Side-chain recognition between a minibinder and a PadR-family protein

The target was a protein from Actinomycetota containing a PadR transcription regulator N-terminal domain.

Target sequence: MRLYEPSVLDQIVLAIIGEIPRHGFAVSKELETDPSLAAVIRIRRPLVYRSINSLLNAKFIRETKVEPGDQGSPRVIYATTATGKSTTAKWLNDTVDHPRDARIELLAKFVLRNRRAMNSKQLATRQRKLFKRQAANLQVAANSATDDVRLVSLWRVENINAMIRLLDAV

Starting minibinder: NFDFEKFKKLIEKYFKQVLKQVKSPGNPEEFLKELKKVAFDTYETYMKNAVENGASEKEKEELKKLFDKYFKKIEKVIKEKLSQ

Predicted complex (target, then binder):
């Protein structure tokens, strides 16, 4: 049996449903129209519905009563389960381990925490500590690299340092 | 220093989203039922975070009044829609 691991998109969708029980259309619309969410990630509607189906199958969300849609299509209100609620709480509190994709995931966490009026200074402090350790390791690798690999290594160092500077401002 | 206006604006934004959902097609009574389940948790989250950000007892009470005011408005809109 294979464990479901929520993607970053799954976590964002789950968090939005956790704010207000909503139709799938309303989730997609919020991601498209809220300036803060849209600035972090652009998500096409089919991917939102794929995410909703994954969350349903994993029982992080549930269907409420099915209602007729505009053209006879059912309009389903989704709500989080206890598992879904705890998953969002944990995800919003956890640091991001992988610097390559960390910008989108970390910014999403900060936006979603702000929508809940959460203080992010402690998360930022923990995240900064992790990135500083990783930056030191990346610098050592860059110092040992050949010309071609060195440029890529230096790019990684600069990228993580930019994120550290952002975290200092939180 | 506690940023009361920030919290007020976040509460207002939350209830604007709720109002949009109430006005969309569908059964508003079912939506209200589900909203009541979530609204208490939302209220507790905002109050907990207000305390963590240094809100005074007076500021907590004003935020509570704001929540109560908006939730009553939502219930009124739903009752009116059900009467049509």
């Amino acid at each position: 049996m294979r464990l479901y691991e929520p993607s970053v998109l799954d976590q964002i969708v789950l968090a939005i449903i956790g704010e207000i029980p909503r139709h799938g259309f309303a989730v997609s619309k919020e991601l498209e129209t809220d300036p803060s969410l849209a600035a972090v990630i652009r998500i096409r509607r089919p991917l939102v519905y794929r995410s909703i189906n994954s969350l349903l199958n994993a029982k992080f969300i549930r269907e409420t009563k099915v209602e007729p849609g505009d053209q006879g299509s059912p309009r389903v209100i989704y709500a989080t389960t206890a598992t879904g609620k705890s998953t969002t709480a944990k995800w919003l509190n956890d640091t991001v381990d992988h610097p390559r994709d960390a910008r989108i995931e970390l910014l999403a966490k900060f936006v979603l925490r702000n929508r809940r009026a959460m203080n992010s200074k402690q998360l930022a402090t923990r995240q900064r500590k992790l990135f500083k350790r990783q930056a030191a390791n990346l610098q050592v690798a860059a110092n040992s690299a050949t010309d071609d690999v060195r440029l890529v290594s230096l790019w990684r160092v600069e990228n993580i340092n930019a994120m550290i500077r952002l975290l200092d401002a939180v | 220093n506690f940023d009361f206006e920030k919290f007020k604006k976040l509460i207002e934004k939350y209830f604007k989203q709720v109002l949009k959902q109430v006005k969309s097609p569908g059964n508003p009574e079912e939506f209200l039922k589900e909203l009541k389940k979530v609204a208490f948790d939302t209220y507790e989250t905002y109050m907990k975070n207000a305390v963590e950000n240094g809100a005074s007892e007076k500021e907590k009470e004003e935020l509570k009044k704001l929540f109560d005011k908006y939730f009553k408005k939502i219930e009124k809109v739903i009752k009116e829609k059900l009467s049509q």

All structures were computer models, and effects on binding were predicted from their interfaces rather than measured.

The starting design met the target with two helices. On the first, Phe7 and Leu10 rested on target Ala117, while Tyr14, Gln17 and Val18 gathered around target Ile20 and Lys13 paired with target Asp34. On the second, Phe31 lay against target Ile20 and Ile77, and Glu34 and Asp41 formed salt bridges with target Arg62 and Lys85. Further along, Tyr46, Asn49 and Asn53 hydrogen-bonded to the target segment from Arg115 to Asn119. This design was the first parent, the best so far against which each new design was compared.

1. With F7W and Y14D, computed binding went down sharply, and no reliable pose emerged. Tyr14 had covered target Ile20 and hydrogen-bonded to the backbone of target Glu19. Aspartate offers little nonpolar surface and may have been repelled by that glutamate, though the larger ring at position 7 could also have contributed.

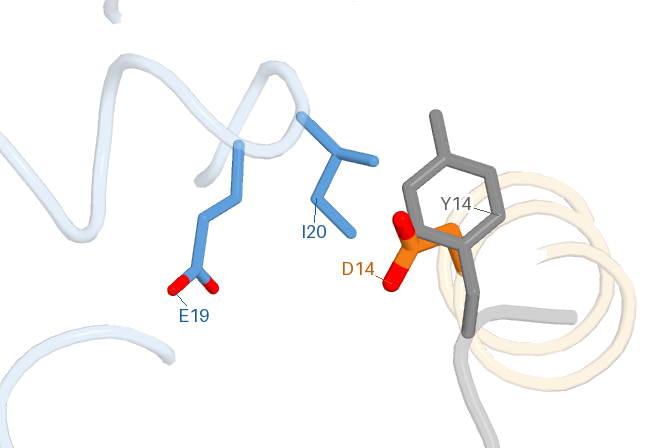
Y14D beside target Glu19 and Ile20, with the old side chain gray, the new one orange and target residues blue. Throughout, dashed lines are the polar contacts of just the one model drawn; some don't hold up in repeat predictions, and the text doesn't count them.

2. Y14E and Q17M brought a large fall in computed binding. Glu14 only grazed target Glu19 and left Ile20 uncovered. Met17 still lay against target Ile20, but lost glutamine's hydrogen bond to target Glu30, and the bridge from Lys13 to target Asp34 disappeared. An acid at position 14 again seemed poorly suited to its acidic neighbor.

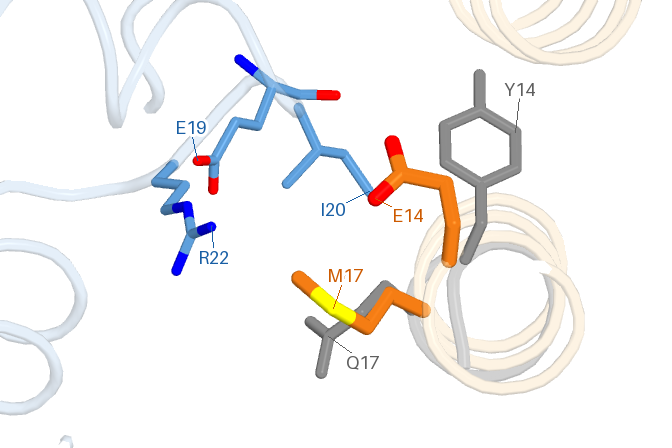
Q17M and Y14E near target Glu19, Ile20 and Arg22, with the old binder overlaid on the new pose.

3. Computed binding went up with Y14H and N53H, and this design became the parent. Asn53 had hydrogen-bonded to target Asn119; His53 bonded to the backbone of target Ala117 and Asn119 and lay against Met118 and Asn119. His14 scarcely reached target Glu19, so tyrosine's contacts were evidently dispensable. Lys13 gained a bridge to target Glu30, while Asp41 lost its own to target Lys85. His53, combining a flat ring with hydrogen bonding, was the likelier source of the gain, although neither change was tested alone.

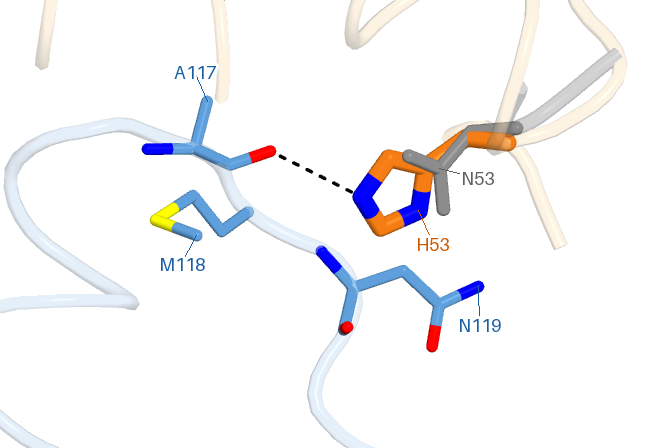
N53H beside target Ala117, Met118 and Asn119.

4. The combination L10K, F31Y, Y46F and N49Q sent computed binding far down. Lys10 added hydrogen bonds to target Asn114, but Lys6 lost its bond there and Lys13 lost both salt bridges, perhaps because the lysines were crowded together. Gln49 exchanged a backbone bond to target Arg116 for one to Asn119. Tyr31 added contact with target Pro21, and Phe46 gave up the hydroxyl's bond to target Arg115.

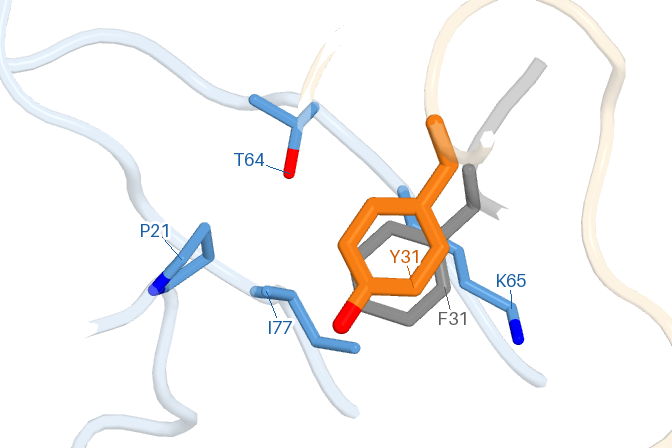
F31Y among target Pro21, Thr64, Lys65 and Ile77.

5. F7V, V18L, P25H and Y46W lowered computed binding greatly. The pose shifted, with Leu18 reaching target Pro21 and His25 meeting target Glu67 and Ile77. Meanwhile, the smaller Val7 hardly touched target Ala117, and both Trp46 and Asn49 lost contact with it. Uncovering this alanine plausibly cost more than the new contacts returned.

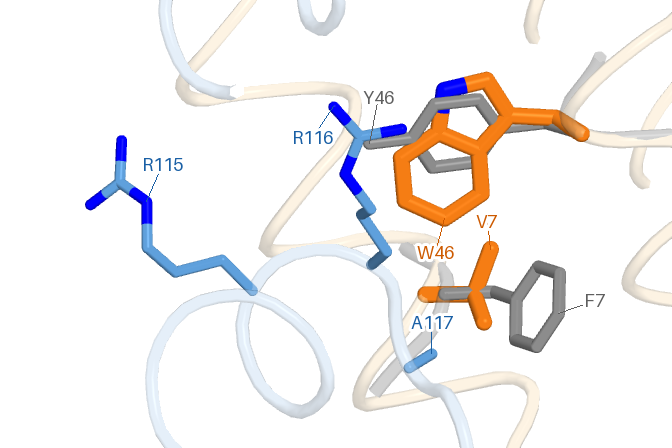
Y46W and F7V near target Arg115, Arg116 and Ala117, with the old binder overlaid on the new pose.

6. After Q21E and N49L, computed binding went down steeply and the pose became uncertain. In the parent, Gln21 rested on target Ile20 and bonded to the backbone of target Pro21, while Asn49 bonded to that of target Arg116. Neither new side chain can normally donate a hydrogen bond, which may explain the loss.

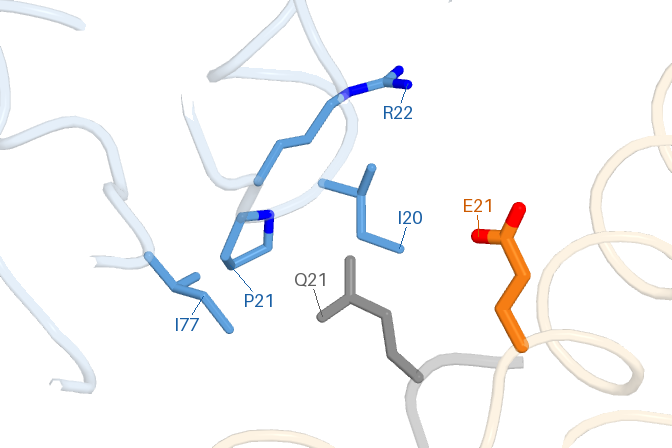
Q21E near target Ile20, Pro21, Arg22 and Ile77, with the variant overlaid on the earlier pose.

7. A large drop in computed binding followed L10E and F31Q, with no dependable model of the complex. Leu10 had covered target Ala117, and Phe31 had spread across target Thr64, Lys65 and Ile77. Flexible polar side chains were probably poor substitutes at these two packing sites.

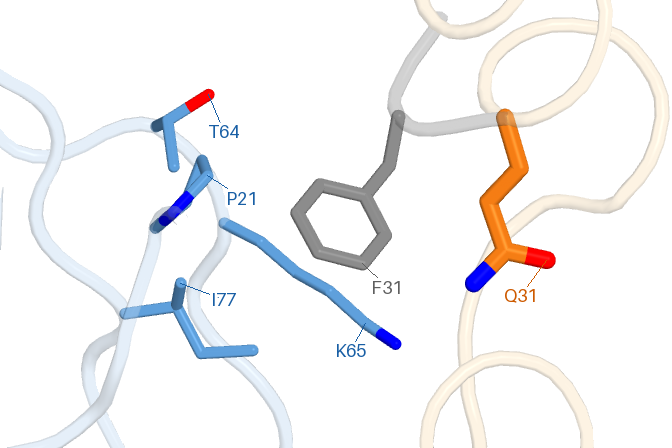
F31Q near target Pro21, Thr64, Lys65 and Ile77, with the variant overlaid on the earlier pose.

8. Q21R and N49F also took computed binding far down, leaving the placement unresolved. The amides that had bonded to the backbone of target Pro21 and Arg116 were again replaced. Arginine can donate hydrogen bonds, but its length and charge may not have fitted, and phenylalanine offers none.

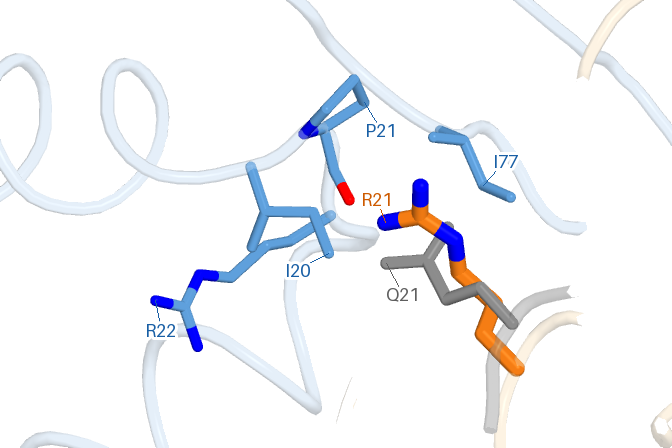
Q21R near target Ile20, Pro21, Arg22 and Ile77, with the variant overlaid on the earlier pose.

9. With K13E, Q21E, F31Y and Y46Q, computed binding fell heavily and no trustworthy pose remained. Lys13 had paired with target Glu30 and Asp34, so reversing its charge likely turned attraction into repulsion. The design also lacked the Gln21 amide and the ring that had covered target Arg116 and Ala117, so the cause could not be isolated.

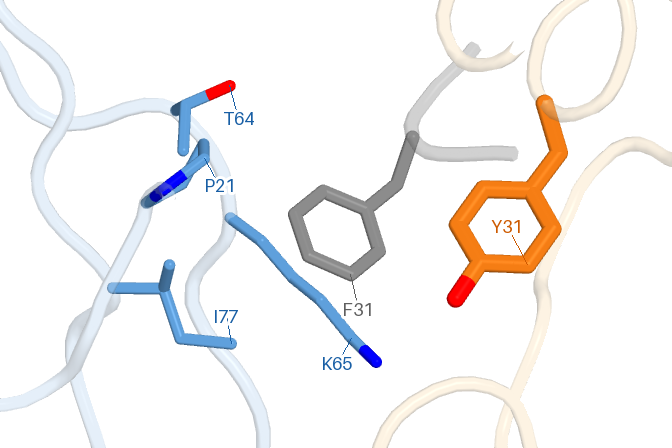
F31Y near target Pro21, Thr64, Lys65 and Ile77, with the variant overlaid on the earlier pose.

10. Computed binding went down a long way with L10F and V18A, and the binder could not be placed with confidence. Both positions stayed nonpolar, suggesting that shape mattered too. Phenylalanine may have crowded target Ala117, while alanine may have fallen short of target Ile20.

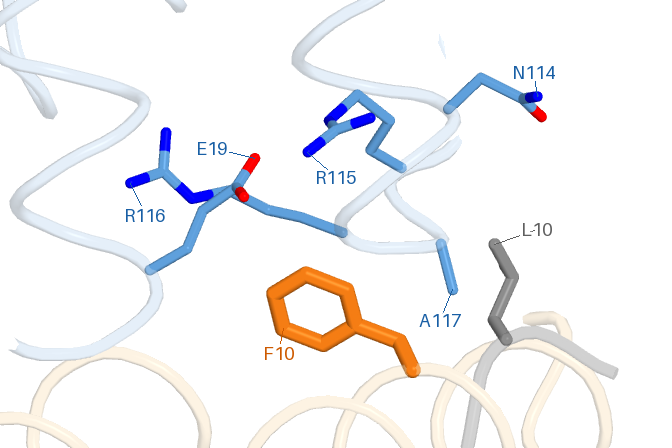
L10F near target Glu19, Asn114, Arg115, Arg116 and Ala117.

11. F7L, L10F, T45F and N49G produced a steep decline in computed binding, again without a reliable pose. Three side chains that had enclosed target Ala117 changed together, and Thr45, which had only brushed target Arg116, became bulky. Glycine also removed the Asn49 hydrogen bond and may have loosened the helix.

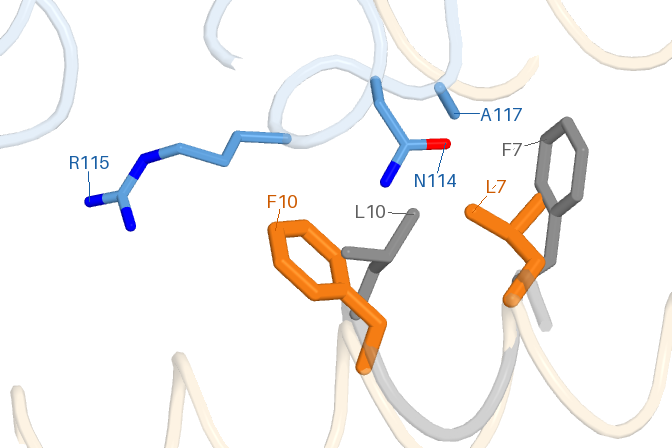
L10F and F7L near target Asn114, Arg115 and Ala117, with the variant overlaid on the earlier pose.

12. For F7N, L10A, E34L and N49A, computed binding was far lower and the pose indeterminate. Glu34 had engaged target Arg62 and Thr64 through polar contacts that leucine cannot make. The other changes all shrank side chains around target Ala117, which seemed the likelier cause.

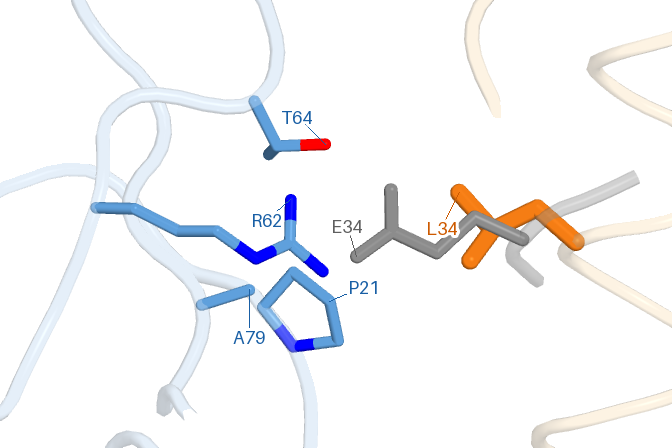
E34L near target Pro21, Arg62, Thr64 and Ala79, with the variant overlaid on the earlier pose.

13. F7W, E34I, T45D and H53T drove computed binding sharply down. Trp7 still touched target Ala117, and Ile34 rested on target Thr64 without the bridge to Arg62. Asp45 found no stable partner, although Asp41 regained target Lys85. Thr53 kept contact with target Asn119 but lost histidine's backbone hydrogen bonds, a plausible part of the decline.

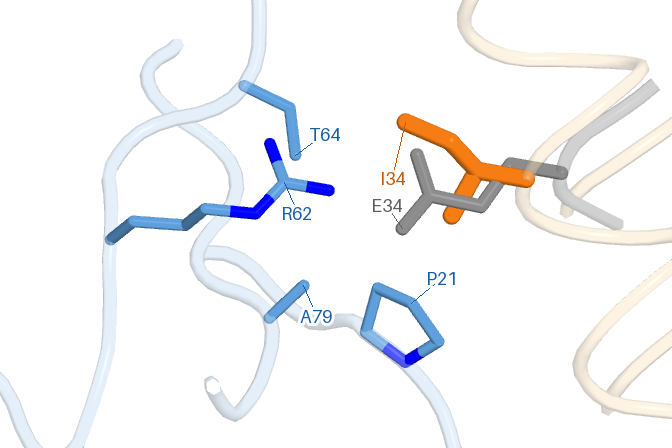
E34I near target Pro21, Arg62, Thr64 and Ala79.

14. Computed binding dropped greatly with Q21N and E34Y. The shorter Asn21 barely reached target Ile20 and lost the backbone bond to target Pro21. Tyr34 bonded to that backbone instead and touched target Ile77, but Phe31 lost target Thr64 and Pro28 lost target Lys65. The added ring may have displaced its neighbors.

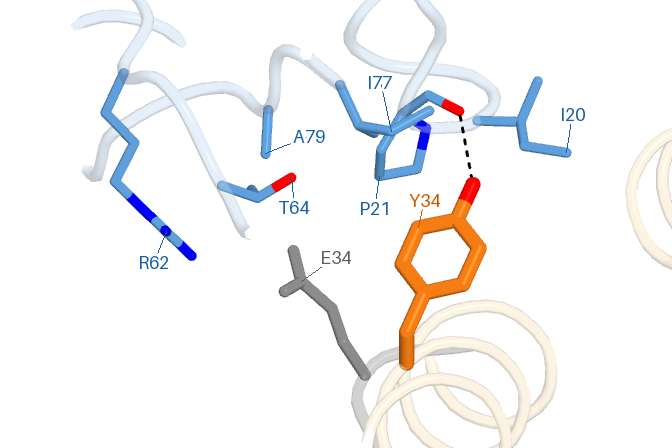
E34Y among target Ile20, Pro21, Arg62, Thr64, Ile77 and Ala79.

15. K13R, V18L, F31Y and Y46F raised computed binding, and all four passed into the new parent. Arg13 kept the bridges to target Glu30 and Asp34, Leu18 stayed on target Ile20, and Tyr31 retained the earlier ring's partners. Phe46 covered target Arg116 and Ala117 without tyrosine's hydrogen bond, and His14 settled against target Glu19. Such similar contacts did not clearly explain the gain. The three changes seen before may have been outweighed by their companions in those designs.

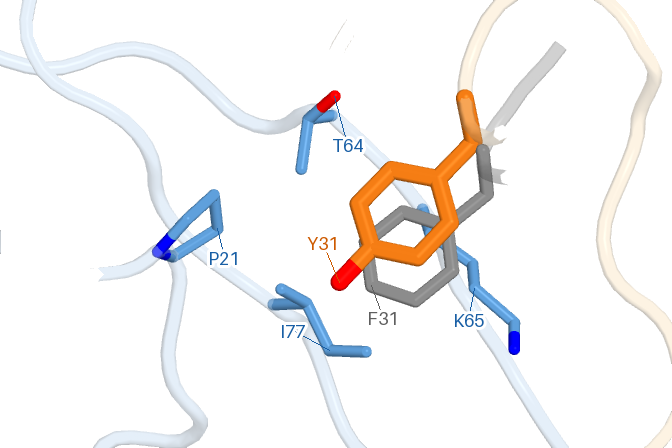
F31Y among target Pro21, Thr64, Lys65 and Ile77.

16. With F7L, L10N, R13Q and L18V, computed binding went far down, and no convincing pose was found. Gln13 lacked the charge to pair with target Glu30 and Asp34, while Leu7 and Asn10 offered less nonpolar cover for target Ala117. Valine had served at position 18 in earlier parents, making it the weakest suspect.

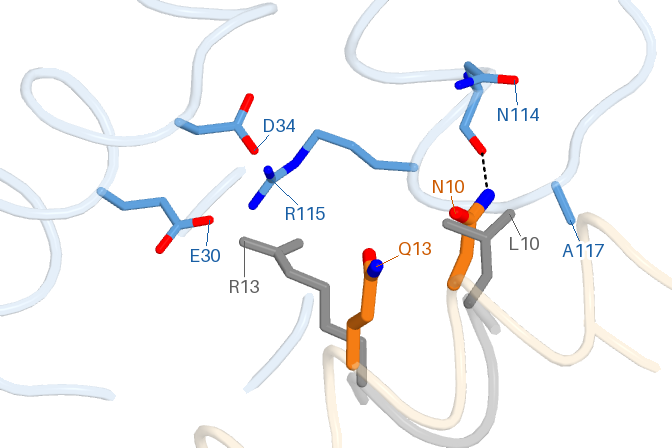
L10N and R13Q near target Glu30, Asp34, Asn114, Arg115 and Ala117.

17. Q17K and E34L left computed binding essentially level, and the parent was kept. Gln17 had made only glancing contacts; Lys17 lay on target Ile20 and paired with Glu30, but approached the like charges of target Arg22 and Arg115. Leu34 traded the bridge to target Arg62 for contact with Pro21. Gains and losses may have balanced, and that bridge appeared replaceable.

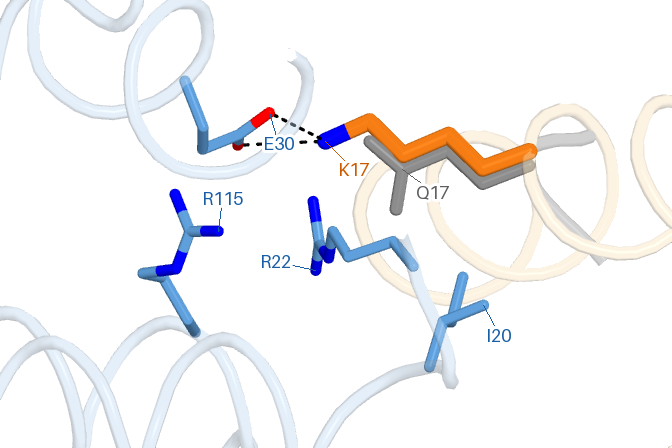
Q17K among target Ile20, Arg22, Glu30 and Arg115.

Design 15 was the best overall, carrying K13R, Y14H, V18L, F31Y, Y46F and N53H. Its interface was modelled with confidence, and its computed binding stood far above that of the start.

Final sequence: NFDFEKFKKLIERHFKQLLKQVKSPGNPEEYLKELKKVAFDTYETFMKNAVEHGASEKEKEELKKLFDKYFKKIEKVIKEKLSQ

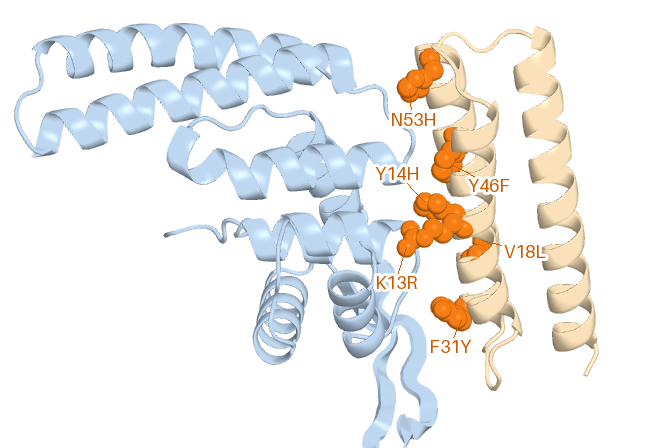
The final complex, with the target pale blue, the binder pale orange and side chains that differ from the start as orange spheres.

The predictions favored nonpolar cover for target Ala117 from binder Phe7, Leu10 and Phe46, with Asn49 and His53 hydrogen-bonding to the nearby target backbone. At target Ile20 and Pro21, they favored an aliphatic residue such as Leu18 and an amide with the reach of Gln21. They also favored a positive charge at position 13, facing target Glu30 and Asp34, and an aromatic ring at 31, across target Thr64, Lys65 and Ile77.

Because changes always came in groups, these preferences remained inferences. The tyrosine hydroxyls at 14 and 46 appeared dispensable, and positions 17 and 34 allowed some variation. The predictions weighed against acids at 13 or 14, replacing the amides at 21 and 49, and altering the size or polarity of Phe7 and Leu10.